Mutational analysis of a nanobody designed against LSm3

The target is the eukaryotic U6 snRNA-associated Sm-like protein LSm3: MADVREGHAVGGDIEEPLDLVRLSLDERLYVKMRNDRELTGRLHGFDQHLNMIMSEVEETVTTLELDEETFEEIYRTTQRTIPMIFIRGDGVILISPSPLRQGHK

The starting nanobody, numbered sequentially along its chain, is: EVQLVESGGGVVQPGGSLRLSCAASGFTLSKYLMSWVRQAPGKGPEWVSSIDGSSGFTLYADSVKGRFTISRDNSKNTLYLQMNSLRPEDTALYYCAKEVRELGELQYSSQGTLVTVSS

Here is the predicted structure of the unmutated complex.
């Protein structure tokens, strides 16, 4: 039981966000950040506080706009590619594995 | 104006050591996360190591852990990478990079310093 944090493998179970991050090293990872910011990219490093380094990152930011004539809520997304980003763990809301994909450059 | 100037690269035999320097101007290095990133010919950028400005925590890519040490000298506003036990696969152009605080994005210099490890 006490060996989980020391890198000892316990059947490969995913019970905490850190376990998922370990399994995603050198793979693509989806990260939901605060402020409606979503990142998907290749994970290069992390620590116990979910500070992470990712590359080949696709960033999606969703903003909410109000149409002043119809009063409808309009969601606008902006996307961009970031060569490399450092993610501070205190801004992370959700982490999910990305589908296994090859060939993205 | 933010500027990062790398130096210390060269040609070295396998098993050798080099220390890279990155002189920073236009900002206080100790206030930002700083990183080393390398790019081998024909390949994409590969993150090597980072050091956080305020806390001083360090992170290393698995491929360099135990062999490379990131450090800084705040009085000289300079970042270092001590590279020991160099291997041919460490051959690359090495860049230092500064965190862009608002987004966490790393901003590289355009130059870098070349490290060639060959016998």
């Amino acid at each position: 039981m006490a060996d989980v944090r020391e890198g000892h493998a316990v059947g490969g179970d995913i019970e905490e966000p850190l376990d998922l991050v370990r399994l995603s090293l050198d793979e693509r990872l989806y990260v939901k950040m605060r402020n409606d910011r979503e990142l998907t990219g290749r994970l290069h490093g992390f620590d116990q506080h979910l500070n992470m380094i990712m590359s080949e990152v696709e960033e999606t930011v969703t903003t909410l706009e109000l149409d002043e004539e119809t009063f409808e809520e309009i969601y606008r997304t902006t996307q961009r590619t970031i060569p490399m980003i450092f993610i501070r763990g205190d801004g992370v809301i959700l982490i999910s594995p990305s589908p296994l994909r090859q060939g993205h450059k | 104006e933010v500027q990062l100037v790398e130096s210390g690269g060269g040609v070295v035999q396998p098993g050798g050591s080099l220390r890279l320097s990155c002189a920073a101007s236009g900002f206080t290095l100790s206030k930002y996360l700083m990183s080393w990133v390398r790019q081998a010919p024909g390949k994409g950028p590969e993150w090597v190591s980072s050091i956080d400005g305020s806390s001083g925590f360090t992170l290393y890519a698995d491929s360099v852990k135990g062999r490379f040490t990131i450090s800084r000298d705040n009085s000289k506003n300079t970042l270092y990478l001590q590279m020991n036990s160099l291997r041919p696969e460490d051959t690359a152009l090495y860049y230092c990079a500064k965190e862009v605080r608002e987004l966490g994005e790393l901003q590289y210099s355009s130059q870098g310093t070349l490290v060639t490890v060959s016998s």

All structures and outcomes below come from computational prediction, and none has been confirmed by experiment.

The first variant carries the binder mutation p.Leu103Lys, and predicted affinity is about unchanged. Both leucine and lysine at this CDR3 position hydrogen bond to target Arg37 through the backbone, which probably explains the tolerance. The lysine also brings a positive charge near target Arg80, at no evident cost. The starting sequence remains the working design.

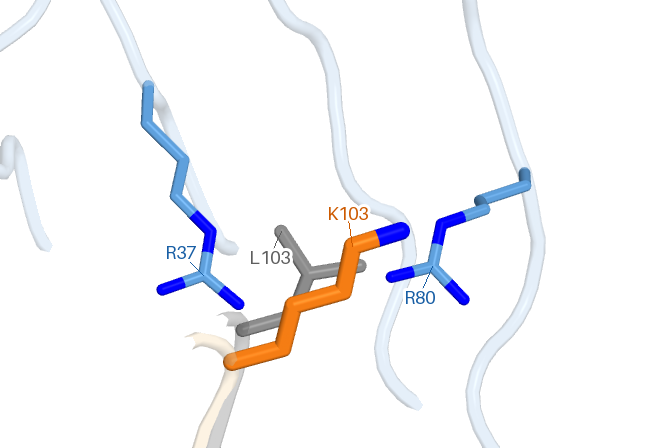
The p.Leu103Lys site, with the old side chain in gray, the new one in orange and target Arg37 and Arg80 in blue. Throughout, dashed lines are the polar contacts of just the one model drawn; the text follows the consensus of the predictions, so the two can differ.

With p.Ser50Arg, the nanobody is a poorer predicted binder, and the mutation is dropped. Binder Ser50, at the edge of CDR2, only grazes target Ile53, and the arginine variant cannot be placed reliably. A long, charged side chain may be hard to accommodate beside this hydrophobic residue.

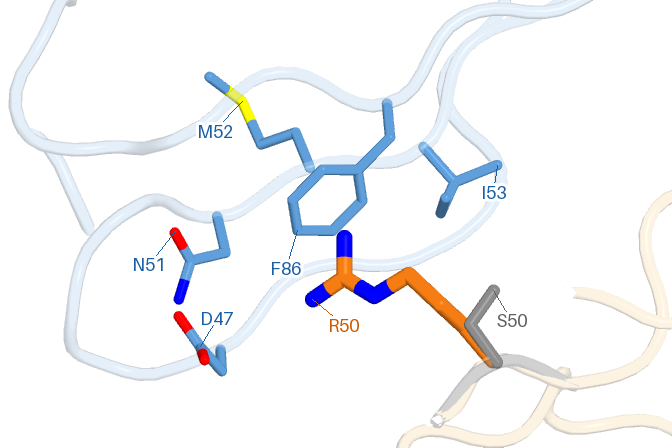
The p.Ser50Arg variant laid onto the earlier design's pose, with target Asp47, Asn51, Met52, Ile53 and Phe86.

The CDR2 mutation p.Gly56Ser improves the modelled interface and enters the working design. Neither glycine nor serine makes steady contact with the target. Elsewhere, binder Asp52 loses its salt bridge to target Arg88, and binder Phe57 no longer rests against target Asn51, so the contacts do not explain the gain.

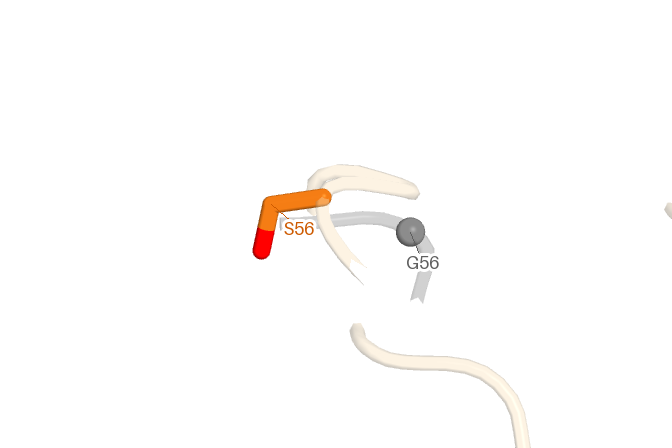
The p.Gly56Ser site, with no target residue close enough to be drawn.

When p.Phe57Val, p.Leu59Asn and p.Leu106Tyr are combined, predicted affinity falls sharply. In the working design, binder Phe57 lies against target Phe86, binder Leu59 against target Phe46 and Asp47, and binder Leu106 against target Met84, with which it also shares a backbone hydrogen bond. The variant has no dependable binding geometry. Disrupted hydrophobic packing is a plausible cause, but no single mutation can be blamed.

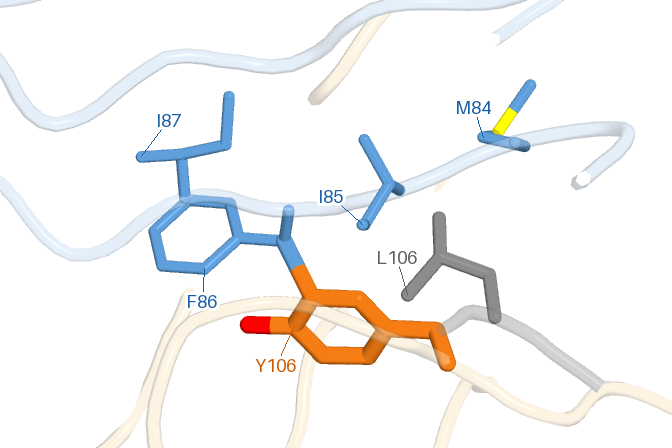
The p.Leu106Tyr site, with target Met84, Ile85, Phe86 and Ile87.

A variant with p.Phe57Trp, p.Gly104Tyr and p.Leu106Tyr is a far poorer predicted binder. Before mutation, binder Gly104 and Leu106 pair backbone to backbone with Phe86 and Met84 on a target strand, while binder Phe57 contacts that same Phe86. Three larger aromatic side chains may crowd this close approach, although the variant's placement is too uncertain to show it.

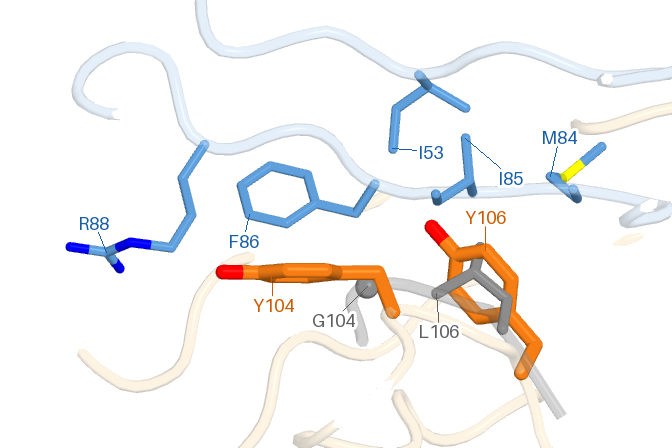
The p.Gly104Tyr and p.Leu106Tyr sites, with target Ile53, Met84, Ile85, Phe86 and Arg88.

With p.Leu33Phe, p.Phe57Leu and p.Gly104Pro, the modelled interface deteriorates severely, and no credible complex emerges. All three original residues engage target Phe86, the leucine and phenylalanine by packing and the glycine through its backbone. Proline lacks an amide hydrogen and restricts the backbone, so it could disturb strand pairing, but its effect cannot be separated from the two packing changes.

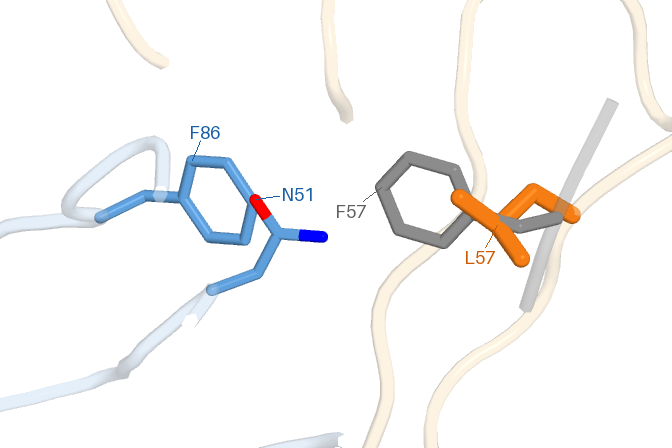
The p.Phe57Leu site laid onto the earlier design's pose, with target Asn51 and Phe86.

The single CDR1 mutation p.Leu33Glu causes a large fall in predicted affinity. Binder Leu33 offers a nonpolar surface to the ring of target Phe86, whereas the glutamate variant has no well-defined position on the target. The likely cost is that of placing a carboxylate, which favors water, in a hydrophobic contact.

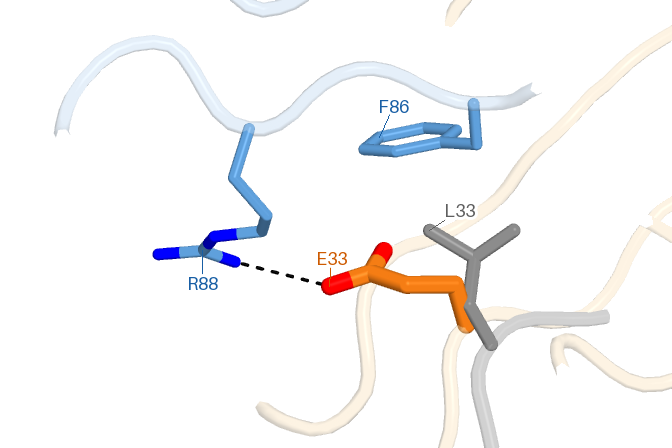
The p.Leu33Glu site, with target Phe86 and Arg88.

Introducing p.Leu106Glu makes the nanobody a much poorer predicted binder. Binder Leu106 meets target Met84 through both packing and a backbone hydrogen bond, and with glutamate the arrangement of the complex becomes uncertain. Glutamate could in principle form the same backbone bond, which suggests that the hydrophobic side chain matters here.

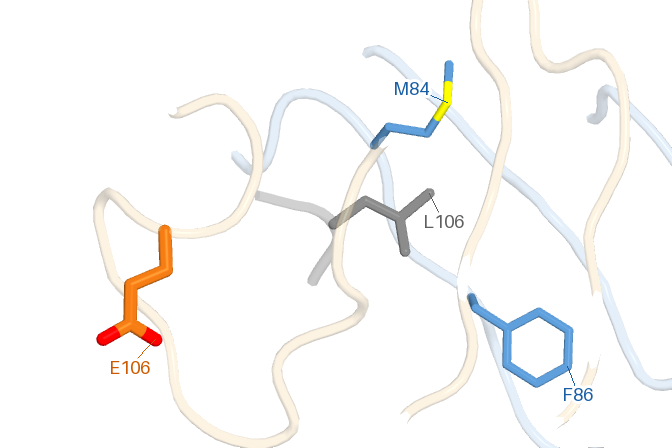
The p.Leu106Glu variant laid onto the earlier design's pose, with target Met84 and Phe86.

Together, p.Phe57Arg, p.Leu103Val and p.Glu105Ile make the modelled interface deteriorate greatly, leaving no trustworthy contacts to inspect. They remove the binder's aromatic ring beside target Phe86 and the carboxylate that pairs with target Arg80. Either loss could matter. The valine is a less likely cause, since binder position 103 reaches target Arg37 through its backbone.

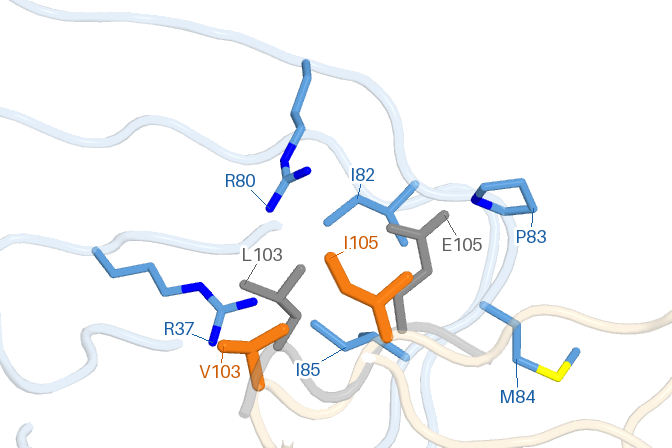
The p.Glu105Ile and p.Leu103Val sites, with target Arg37, Arg80, Ile82, Pro83, Met84 and Ile85.

After p.Leu103Gly, predicted affinity holds roughly level, and the working design keeps its leucine. Glycine preserves the backbone hydrogen bond to target Arg37, implying that the leucine side chain contributes little. Binder Asp52 regains its salt bridge with target Arg88, while binder Arg101 comes near the similarly charged target Arg80, and these changes may offset each other.

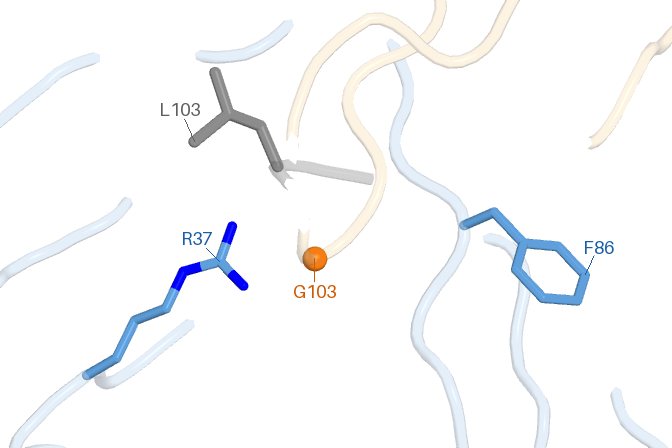
The p.Leu103Gly site, with target Arg37 and Phe86.

The p.Leu33Gln variant is a far poorer predicted binder. Where leucine sits against target Phe86, glutamine leaves the complex poorly defined. Because glutamine is neutral, charge alone is unlikely to explain the earlier glutamate result, and both variants point to a need for nonpolar character at binder position 33.

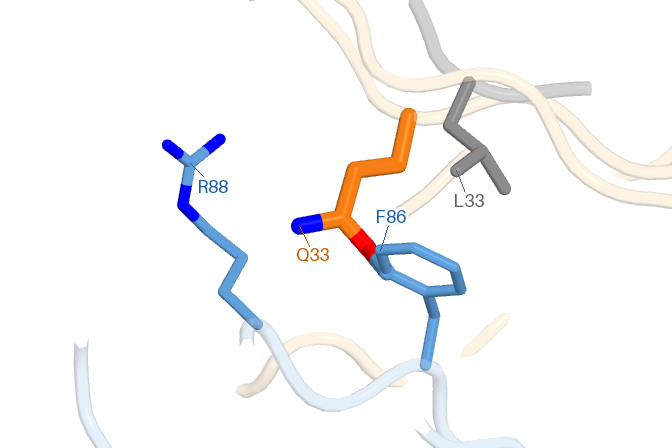
The p.Leu33Gln site, with target Phe86 and Arg88.

With p.Glu105Leu alone, predicted affinity falls steeply. Binder Glu105 forms a salt bridge with target Arg80 and leans against target Ile82. Leucine might supply the packing but cannot supply the charge, so the lost salt bridge is the probable cause, although the variant yields no reliable complex in which to check this.

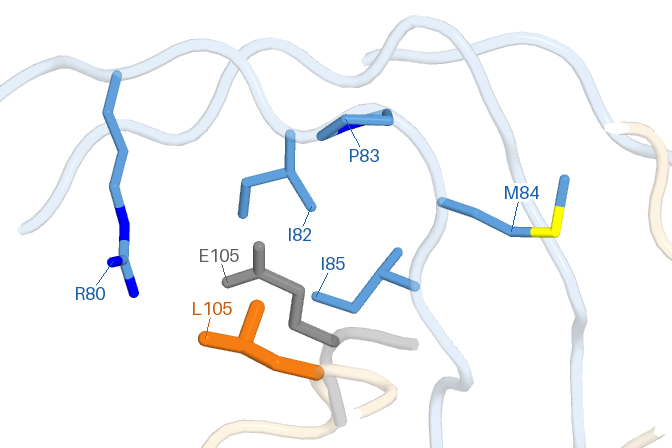
The p.Glu105Leu site, with target Arg80, Ile82, Pro83, Met84 and Ile85.

When p.Tyr32His, p.Val100Ile and p.Leu103Thr are combined, predicted affinity rises sharply, and all three join p.Gly56Ser in the working design. Binder positions 32 and 100 have no persistent target contact before or after, and Thr103 keeps the backbone hydrogen bond to target Arg37. The salt bridge from binder Asp52 to target Arg88 returns, but it also does so with p.Leu103Gly, without net benefit. Threonine's preference for extended backbones might help CDR3 pair with the target strand, yet the contacts do not account for the gain, and no mutation can be credited individually.

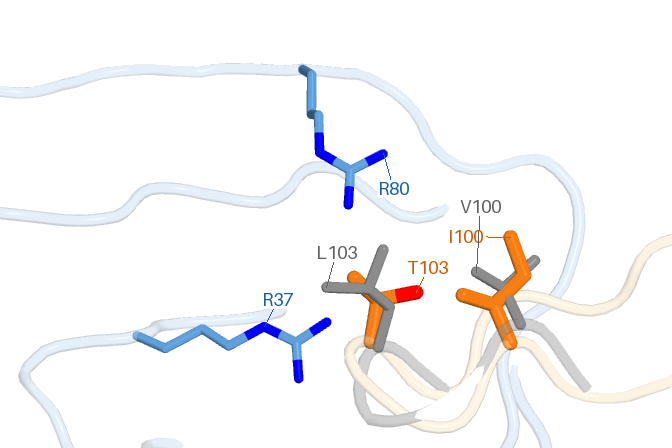
The p.Leu103Thr and p.Val100Ile sites, with target Arg37 and Arg80.

On this background, p.Asp52Glu, p.Leu59Glu and p.Glu105Asp give a much poorer predicted binder whose position on the target is unresolved. Binder Asp52 and Glu105 pair with target Arg88 and Arg80 respectively, and their replacements keep the charge but alter the reach. Binder Leu59 lies against target Asp47, where a glutamate could be repelled. Any of these changes may contribute.

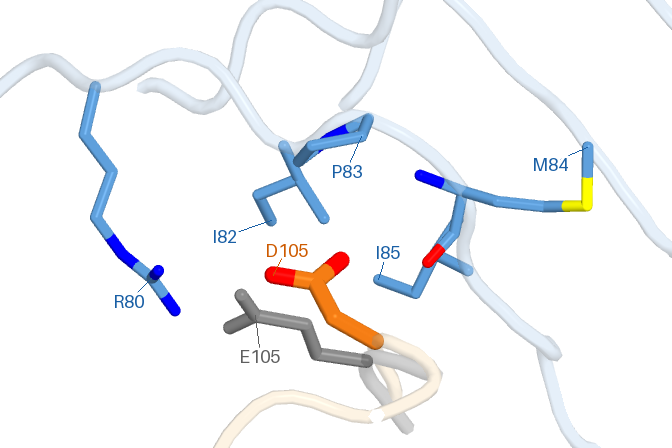
The p.Glu105Asp site laid onto the earlier design's pose, with target Arg80, Ile82, Pro83, Met84 and Ile85.

When p.Glu105Leu is applied to the current working design, the modelled interface deteriorates severely. Here the leucine is seen against target Ile82 and Ile85, but the salt bridge to target Arg80 is gone, as is the backbone hydrogen bond between binder Leu106 and target Met84. Added hydrophobic contact apparently cannot replace the charge pair, which may also help hold the neighboring backbone in place.

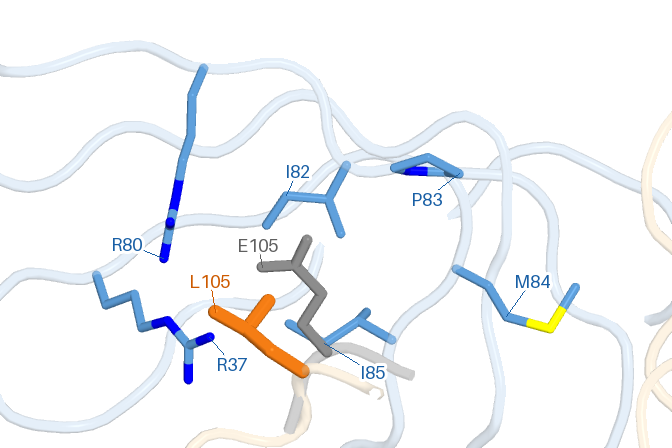
The p.Glu105Leu site, with target Arg37, Arg80, Ile82, Pro83, Met84 and Ile85.

The CDR1 mutation p.Leu29Phe gives a better predicted binder and is retained. Neither residue touches the target consistently, so the contacts offer no explanation. This position usually faces into the nanobody fold, where a larger ring might steady the loop that carries binder Leu33.

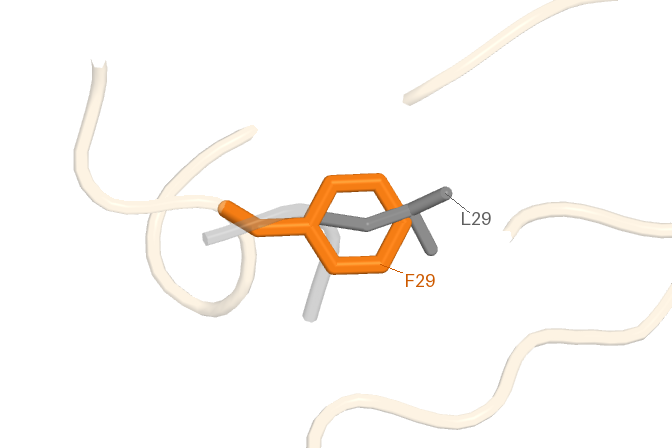
The p.Leu29Phe site, with no target residue near enough to be shown.

The best design overall carries p.Leu29Phe, p.Tyr32His, p.Gly56Ser, p.Val100Ile and p.Leu103Thr. It is a far better predicted binder than the starting nanobody, and its interface is modelled with confidence. Its sequence is: EVQLVESGGGVVQPGGSLRLSCAASGFTFSKHLMSWVRQAPGKGPEWVSSIDGSSSFTLYADSVKGRFTISRDNSKNTLYLQMNSLRPEDTALYYCAKEIRETGELQYSSQGTLVTVSS

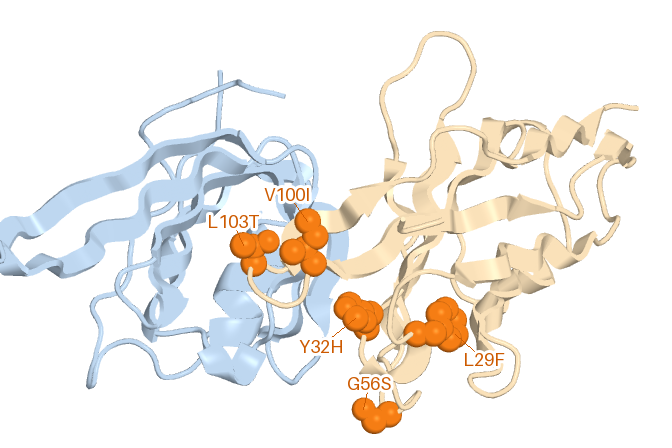
The whole final complex, with the target in pale blue, the binder in pale orange and side chains that differ from the start as orange spheres.

Against LSm3, the predictions favor a CDR3 that pairs with the target strand, using the backbones of binder Gly104 and Leu106 to meet target Phe86 and Met84. They favor a hydrophobic leucine at binder position 106 and a glutamate at 105 to reach target Arg80. Binder position 103 bonds to target Arg37 through its backbone and accepts varied side chains.

Around this pairing, the preferred design places nonpolar binder Leu33 and aromatic Phe57 against target Phe86, and binder Leu59 against target Phe46 and Asp47. Binder Trp47 covers target His44, Gly45, Ile53 and Met84, while the acidic binder residues Asp52 and Glu99 pair with target Arg88, despite the like charge of binder Arg101 nearby. The evidence is firmest for binder positions 33, 105 and 106, since 52, 57, 59 and 104 are mutated only in combinations, and 47 and 99 not at all.

The predictions disfavor polar residues at binder position 33, arginine at 50, an acid at 106 and loss of the acid at 105. They favor keeping the side chains that pack and pair with the target, and seeking gains at nearby loop positions whose side chains make no steady contact with it.